The target is the S1 motif domain of small ribosomal subunit protein bS1 from Staphylococcus aureus.

Target sequence: GDVIDGKVARLTQFGAFIDIGGVDGLVHVSELSHEHVQTPEEVVSIGQDVKVKIKSIDRDTERISLSIK

Starting antibody Fv, numbered sequentially along each chain: VH: QVQLQESGPGLVKPSQTLSLTCSFSGFEKVNTLHTYGWIRQPSGKGLEWLAHIMHVDSPTYNPSLKSRLTISKDTSKNQVSLKITSVTAADTAVYFCAHLDLFRPAFDYWGQGTLVTVSS VL: DIQMTQSTSSLSASVGDRVTITCRASQSIEDDLNWYQQKPGKAVKLLIYYASKLQSGVPSRFSGSGSGTDYTLTISSLQQEDFATYFCQQTESPTLTFGQGTKLEIK

The predicted pose of the binder on its target:
């Protein structure tokens, strides 16, 4: 639930991967803005510093779901 | 262990609505963030993606079928459902549900499929 | 929409053979390509994602390669359990599409 600093590492049709200290999390496109966003490029760019909130962690795969909202 | 299981009517008459349910288990506890989809395969033919959904308000549909499809997700029941209206013989297929891992991205877990036949 | 073409619908091969299955996209997909294995009566299995990355639990005899529009799945030494139908799939476009499939049969 805490807000942490990250940097946009990669963009896909499903969202933005954010480097949060040596691991990547995913901000789904629906979590990039309170307004509807068609592609991540509308609101973020590779290399951009962002603040994100952790929504979930899958411990078996180390997958981290994030939100910018 | 991850499990997905399709449930459907087996036989549907033309012009009716086809309803499918997928029950899933074994995913991490926050399944509101998991993405599930439906893929179908007519006999002897290839795979056709139909829809996927992560957030209940944000379904994504195959544009060629969008006007006839409704996908919904009920996280309290661990289920994803698909409806296809106005079916014809062209909708006869094996229907698969699958988990879409957005990190690959890829459909990493599939159900075994359920056959639906559209016939008079 | 991006069309995925597997030009060979059926291949015959023997156990121990090296097998290559090809997939062509109608436009560049930047390695956003997956390979799946389908056997009758069984759930479809993910083999390769992002063109060349091996899914966990998949034997190392499977590999993926290619770039741009042309991609291949290779089985370095075919085993009895590898006779199946293989599909490629792109994830570059919001409309997800599969190739038509290549059935690998015992010679």
């Amino acid at each position: 639930g805490d807000v942490i600093d990250g940097k946009v590492a990669r963009l896909t049709q499903f969202g933005a991967f954010i480097d949060i200290g040596g691991v990547d999390g995913l901000v789904h496109v629906s979590e990039l803005s309170h307004e509807h966003v068609q592609t991540p490029e509308e609101v973020v760019s590779i290399g951009q510093d962002v603040k994100v909130k952790i929504k979930s962690i899958d411990r078996d795969t180390e997958r981290i779901s994030l939100s910018i909202k | 262990q991850v499990q997905l299981q399709e449930s459907g009517p087996g036989l549907v008459k033309p012009s009716q609505t086809l309803s499918l349910t997928c029950s899933f288990s074994g995913f991490e506890k926050v399944n509101t963030l998991h993405t599930y989809g439906w893929i179908r395969q007519p006999s002897g033919k290839g795979l056709e993606w139909l829809a996927h959904i992560m957030h209940v308000d944000s379904p994504t549909y195959n544009p060629s079928l969008k006007s006839r499809l409704t996908i919904s997700k009920d996280t309290s029941k661990n289920q994803v459902s698909l409806k296809i209206t106005s079916v014809t013989a062209a909708d006869t297929a094996v229907y698969f549900c699958a988990h879409l891992d957005l990190f690959r991205p890829a459909f990493d877990y599939w159900g075994q499929g359920t056959l639906v036949t559209v016939s008079s | 929409d991006i069309q995925m073409t597997q030009s060979t619908s059926s291949l015959s091969a023997s156990v121990g053979d090296r097998v290559t299955i090809t997939c062509r996209a109608s436009q560049s997909i930047e390695d956003d390509l997956n390979w799946y294995q389908q056997k009758p009566g069984k759930a479809v299995k993910l083999l390769i994602y992002y063109a060349s990355k091996l899914q966990s639990g998949v034997p190392s005899r499977f590999s993926g390669s290619g770039s741009g529009t042309d991609y291949t799945l290779t089985i370095s030494s075919l085993q009895q359990e590898d006779f199946a139908t293989y599909f490629c799939q792109q994830t570059e476009s919001p409309t997800l599409t599969f190739g038509q499939g290549t059935k690998l049969e015992i010679k």

All structures and binding outcomes described here are predicted, and none has been measured.

The first candidate carries isoleucine in place of both VL Ser93 and VL Leu96, in CDR-L3. Our model estimates that the pair boosts binding over the starting design. VL residue 93 keeps its backbone hydrogen bond to target Gln13, and VL Ile96 only grazes that residue. The gains lie elsewhere: target Arg10 acquires a salt bridge with VL Asp32 and a backbone hydrogen bond with VH Arg104, and VH Leu33 meets target His28, although VH Leu102 leaves target Leu26. The benefit therefore seems indirect. This candidate becomes the reference, the best design so far, on which further mutations are made and judged.

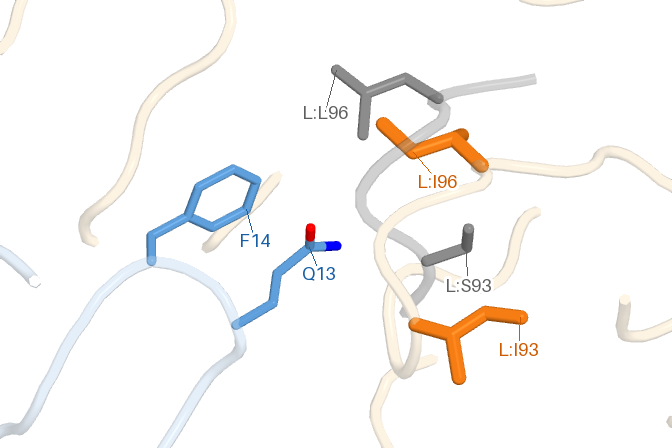
Isoleucine in place of VL Ser93 and Leu96 near target Gln13 and Phe14, with old side chains gray, new ones orange and target residues blue. Here and below, any dashes link polar atoms that lie close in one sampled model; the description keeps to bonds found in a majority of the models.

With isoleucine in place of both VH Leu102 and VH Phe103, in CDR-H3, the prediction is probably a far worse binder. In the reference, the leucine rests on target Phe14 and the phenylalanine on target Leu26, Arg63 and Ile64. The candidate cannot be placed reliably, which suggests that shape matters here as well as hydrophobicity.

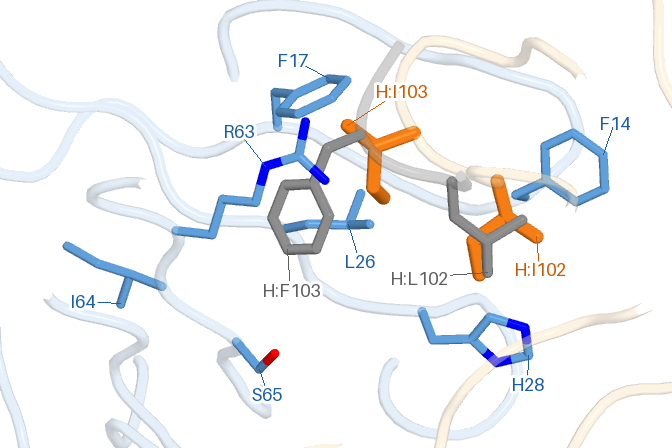
Isoleucine in place of VH Leu102 and Phe103, overlaid on the reference pose beside target Phe14, Leu26, Arg63 and Ile64.

Following a return to leucine in place of VL Ile96, predicted binding is reduced. Either isomer only brushes target Gln13, but the contacts of VH Leu33 with target His28 and VH Arg104 with target Arg10 disappear, as does a hydrogen bond from VL Thr91 to target Gln13. A new one from VH His55 to target Ser30 apparently fails to compensate. Isoleucine stays, and may help by positioning the neighboring loops.

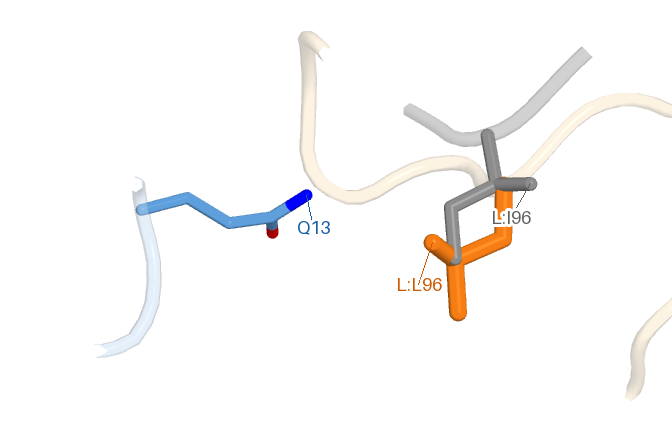
Leucine in place of VL Ile96, near target Gln13.

If the binder takes on tyrosine in place of both VH Thr32 and VH Phe103, its engagement is expected to be severely impaired. The threonine, in CDR-H1, has no lasting target contact, whereas the phenylalanine lies against target Leu26 and Ile64. No dependable complex emerges. Burying a hydroxyl there may be costly, but the added bulk in CDR-H1 could also be responsible.

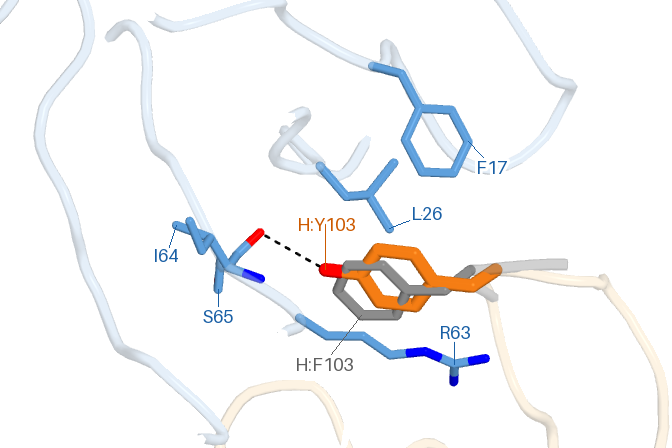
Tyrosine in place of VH Phe103, near target Leu26, Arg63 and Ile64.

Our model estimates that isoleucine in place of VH Leu33, together with methionine in place of VH Leu100, greatly diminishes binding. These leucines touch target His28 and Phe14, respectively. Both replacements remain nonpolar, yet the binding mode becomes uncertain, perhaps because altered branching spoils the fit at one or both sites.

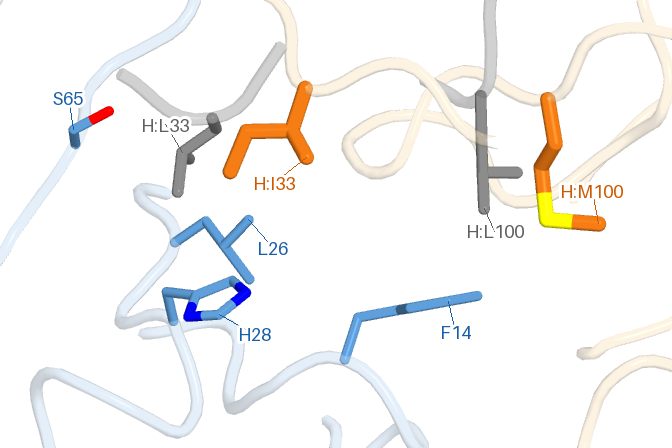
Isoleucine in place of VH Leu33 and methionine in place of VH Leu100, near target Phe14 and His28.

Alanine in place of VH Leu102 with aspartate in place of VH Phe103 is modelled as probably a far worse binder. No convincing arrangement on the target is found. Alanine offers less surface to target Phe14, and aspartate, although it could in principle pair with target Arg63, would bring a charge against nonpolar target Leu26 and Ile64.

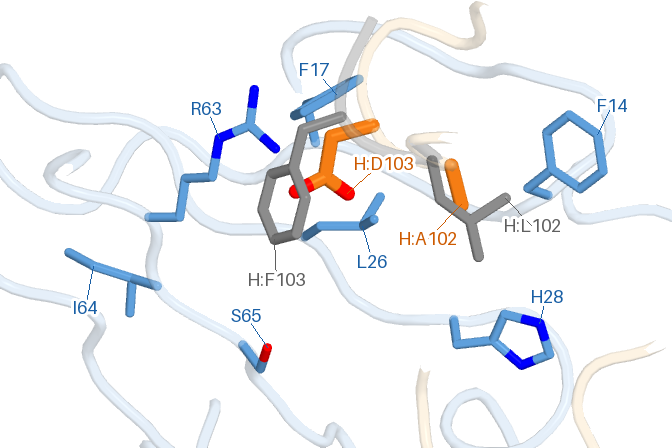
Alanine in place of VH Leu102 and aspartate in place of VH Phe103, overlaid on the reference pose beside target Phe14, Leu26 and Arg63.

Following the introduction of alanine in place of VH Leu102 and valine in place of VH Pro105, predicted binding is essentially unaltered. Both positions still touch target Phe14, and the valine also reaches target Thr12. The binder shifts: VH Thr35 meets target Phe14, VH His52 and VL Pro94 take over from VL Thr91 at target Gln13, and VH Arg104 loses its bond to target Arg10. Gains and losses appear to cancel, and the reference stands.

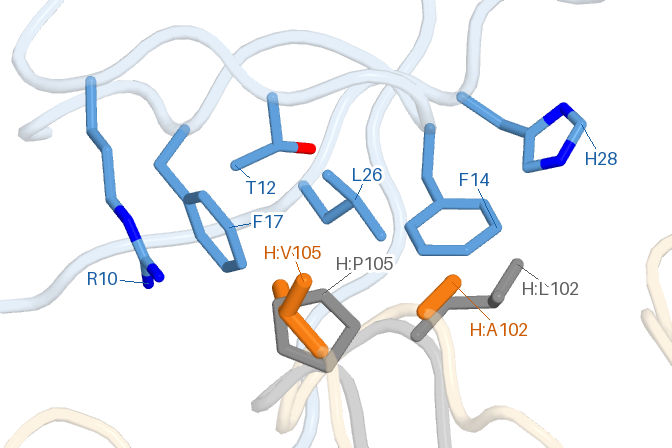
Alanine in place of VH Leu102 and valine in place of VH Pro105, near target Thr12 and Phe14.

If the binder takes on asparagine in place of VH Leu102 and phenylalanine in place of VL Tyr50, its engagement is predicted to be greatly impaired. The first mutation puts a polar amide where leucine meets target Phe14, and the second strips a hydroxyl from the CDR-L2 ring lying against target Arg10. Either could matter, and there is no trustworthy complex to inspect.

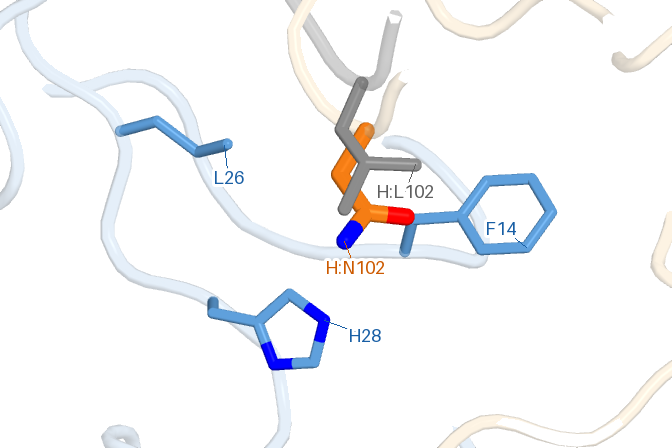
Asparagine in place of VH Leu102, near target Phe14, Leu26 and His28.

Our model estimates that valine in place of VH Pro105, on its own, diminishes binding. Valine keeps target Phe14 and adds target Thr12, but VH Leu33 parts from target His28 and VH Arg104 from target Arg10. Proline may hold CDR-H3 in a useful shape. The earlier neutral pair implies that, on this reference, VH Ala102 offsets the cost.

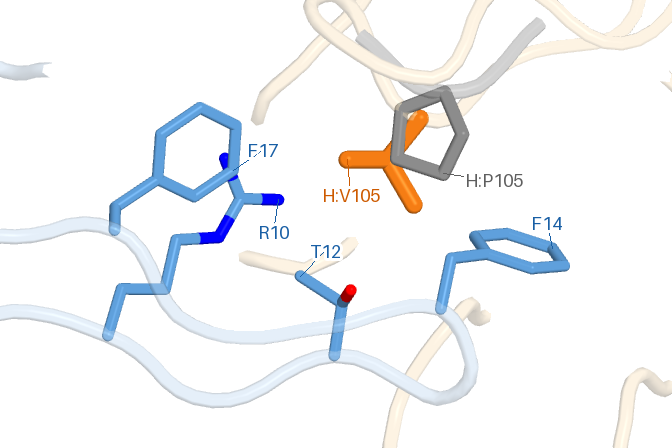
Valine in place of VH Pro105, near target Arg10, Thr12 and Phe14.

With serine in place of VH Glu28, in CDR-H1, the prediction is probably a far better binder. The glutamate holds a negative charge close to target Asp58. Small, neutral serine hydrogen-bonds to that carboxylate instead, and VH Val30 settles against the same residue. Exchanging repulsion for attraction plausibly explains the large gain, and this candidate becomes the reference.

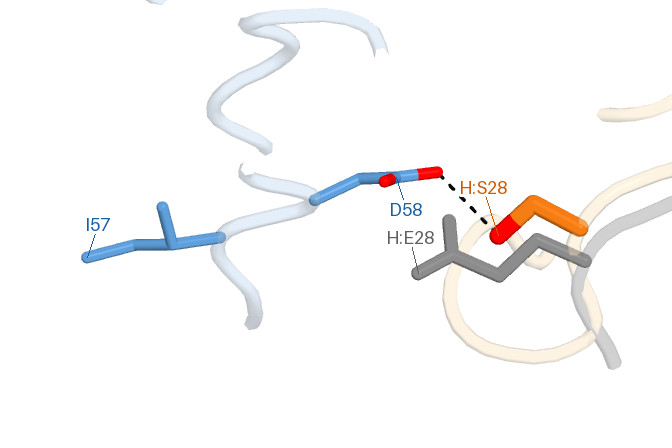
Serine in place of VH Glu28, near target Ile57 and Asp58.

Following the introduction of proline in place of VH Phe103 and glycine in place of VH Pro105, predicted binding is sharply reduced. The candidate has no well-defined position on the target. It gives up the rings that cover target Leu26, Ile64 and Phe14, and both mutations probably also alter the conformations available to the loop.

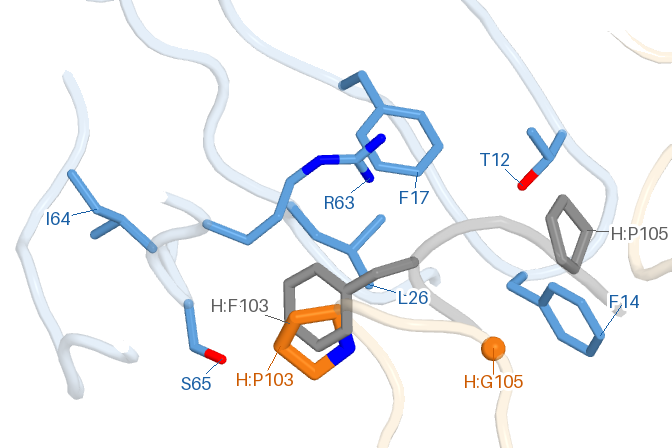
Proline in place of VH Phe103 and glycine in place of VH Pro105, near target Phe14, Leu26 and Ile64.

If the binder takes on leucine in place of VH Val30 and glycine in place of VH Asp57, its engagement is expected to be preserved. Leucine maintains the contact with target Asp58 and adds a backbone hydrogen bond to target Ser56, while VH residue 57, in CDR-H2, makes no persistent contact in either form. The extra bond brings no evident net advantage, and neither mutation is kept.

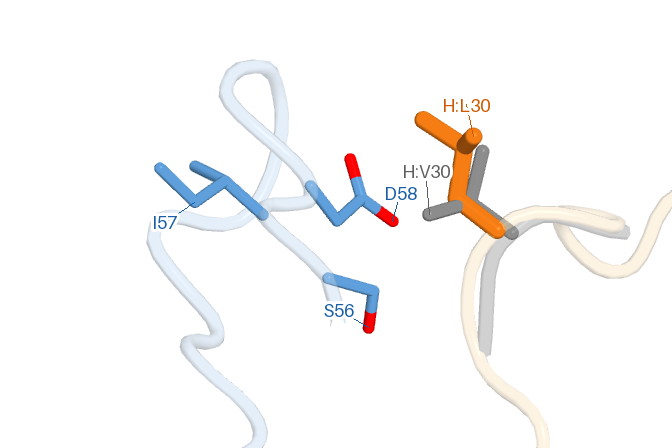
Leucine in place of VH Val30, near target Ser56, Ile57 and Asp58.

Our model estimates that asparagine in place of VH Val30, with glycine in place of VH Asn31, greatly diminishes binding. Both positions lose touch with target Asp58, and the new asparagine merely skims target Ile57. Although VH Phe103 gains target Phe17, reduced packing or greater flexibility in CDR-H1 seems to outweigh it.

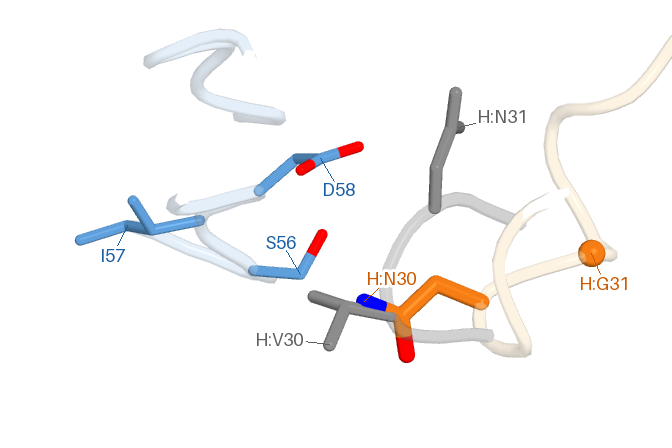
Asparagine in place of VH Val30 and glycine in place of VH Asn31, near target Ile57 and Asp58.

Glutamine in place of VH Leu33 is modelled as probably giving a far worse binder. Leucine leans on target His28, whereas glutamine finds no stable partner, and VH Val30 also comes away from target Asp58. This single mutation suggests that the nonpolar leucine helps to seat the surrounding loop.

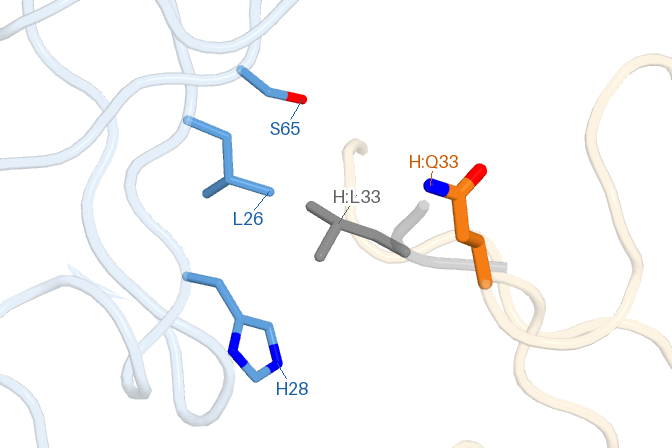
Glutamine in place of VH Leu33, near target Leu26, His28 and Ser65.

Following the introduction of aspartate in place of VH Met54 and serine in place of VL Ile93, predicted binding is enhanced. In CDR-H2, aspartate keeps little of methionine's contact with target His28. VH His55 moves against that ring as VH Leu33 leaves it, and VH Asn31 closes on target Asp58. The restored VL serine retains the backbone bond to target Gln13. Neither mutation can be credited alone, and both enter the new reference.

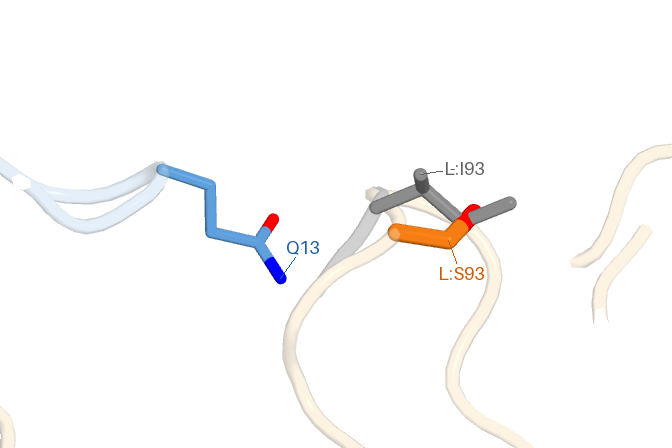
Serine in place of VL Ile93, near target Gln13.

If the binder takes on threonine in place of VH His55 and glutamate in place of VH Phe103, its engagement is expected to be severely impaired. The mutations remove one ring from target His28 and another from target Leu26, Arg63 and Ile64, leaving no credible complex. As with aspartate, the nearby target arginine does not appear to rescue an acid at VH position 103.

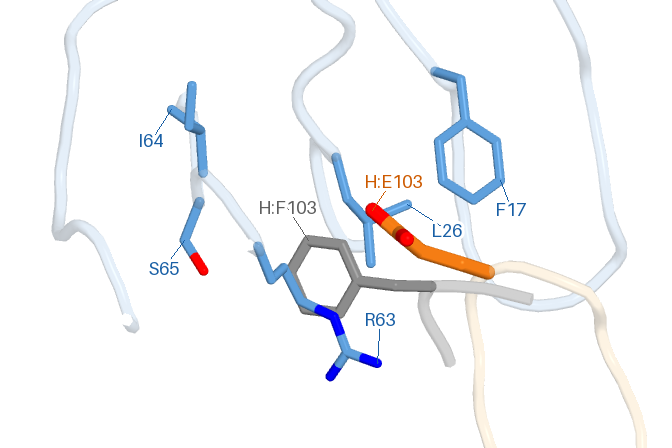
Glutamate in place of VH Phe103, near target Leu26, Arg63 and Ile64.

Our model estimates that alanine in place of VH Leu102 and valine in place of VH Pro105, now made on the current reference, greatly diminish binding. Valine again reaches target Thr12, but alanine only grazes target Phe14, Phe17 and Leu26. VH Asn31 loses target Asp58 and VH Arg104 loses target Arg10, although VH Leu33 regains target His28. Tolerance of this once neutral pair apparently depends on the rest of the interface.

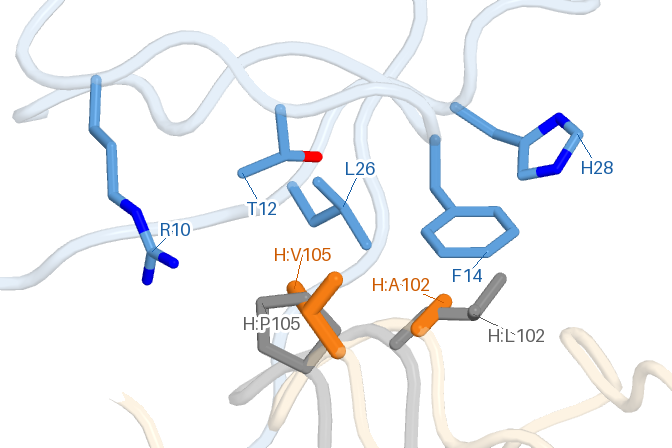
Alanine in place of VH Leu102 and valine in place of VH Pro105, near target Thr12, Phe14 and Leu26.

The best design overall carries serine in place of VH Glu28, aspartate in place of VH Met54 and isoleucine in place of VL Leu96. Its interface is confidently modelled, and it is predicted to bind far better than the starting design.

Final sequence: VH: QVQLQESGPGLVKPSQTLSLTCSFSGFSKVNTLHTYGWIRQPSGKGLEWLAHIDHVDSPTYNPSLKSRLTISKDTSKNQVSLKITSVTAADTAVYFCAHLDLFRPAFDYWGQGTLVTVSS VL: DIQMTQSTSSLSASVGDRVTITCRASQSIEDDLNWYQQKPGKAVKLLIYYASKLQSGVPSRFSGSGSGTDYTLTISSLQQEDFATYFCQQTESPTITFGQGTKLEIK

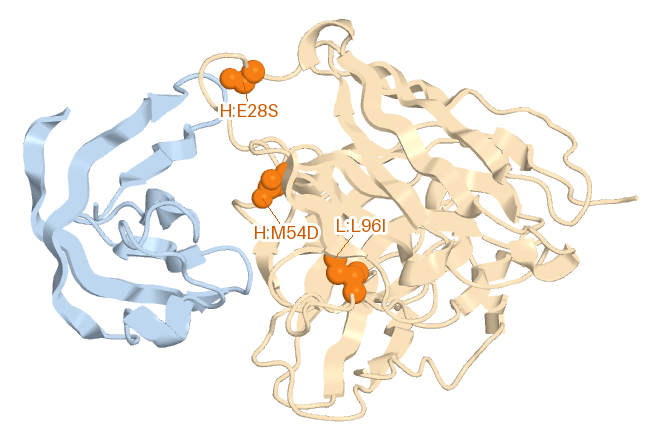
The final complex, with the target pale blue, the binder pale orange and side chains that differ from the start as orange spheres.

The predictions favor a nonpolar center of well-matched shape: VH Leu100, Leu102 and Pro105, joined by VH His52, around target Phe14, and VH Phe103 against target Leu26, Arg63 and Ile64. Every candidate that replaces VH Phe103 fares far worse, although each carries a second mutation. Around this center, the favored design pairs VH Asp101 with target Arg63, sets VL Asp32, VL Tyr50 and VH Arg104 against target Arg10, and holds target Gln13 through backbone hydrogen bonds with VL Thr91 and Ser93.

Near target Asp58, the predictions prefer a small, neutral hydrogen-bond donor at VH position 28 and an aliphatic side chain at VH position 30. They also favor VH Leu33 and VL Ile96, probably as loop supports, and the arrangement in which VH His55, beside VH Asp54, covers target His28. They disfavor a negative charge facing target Asp58, polar replacements for the nonpolar residues of CDR-H1 and CDR-H3, and loss of VH Pro105, even where the replacement adds a contact.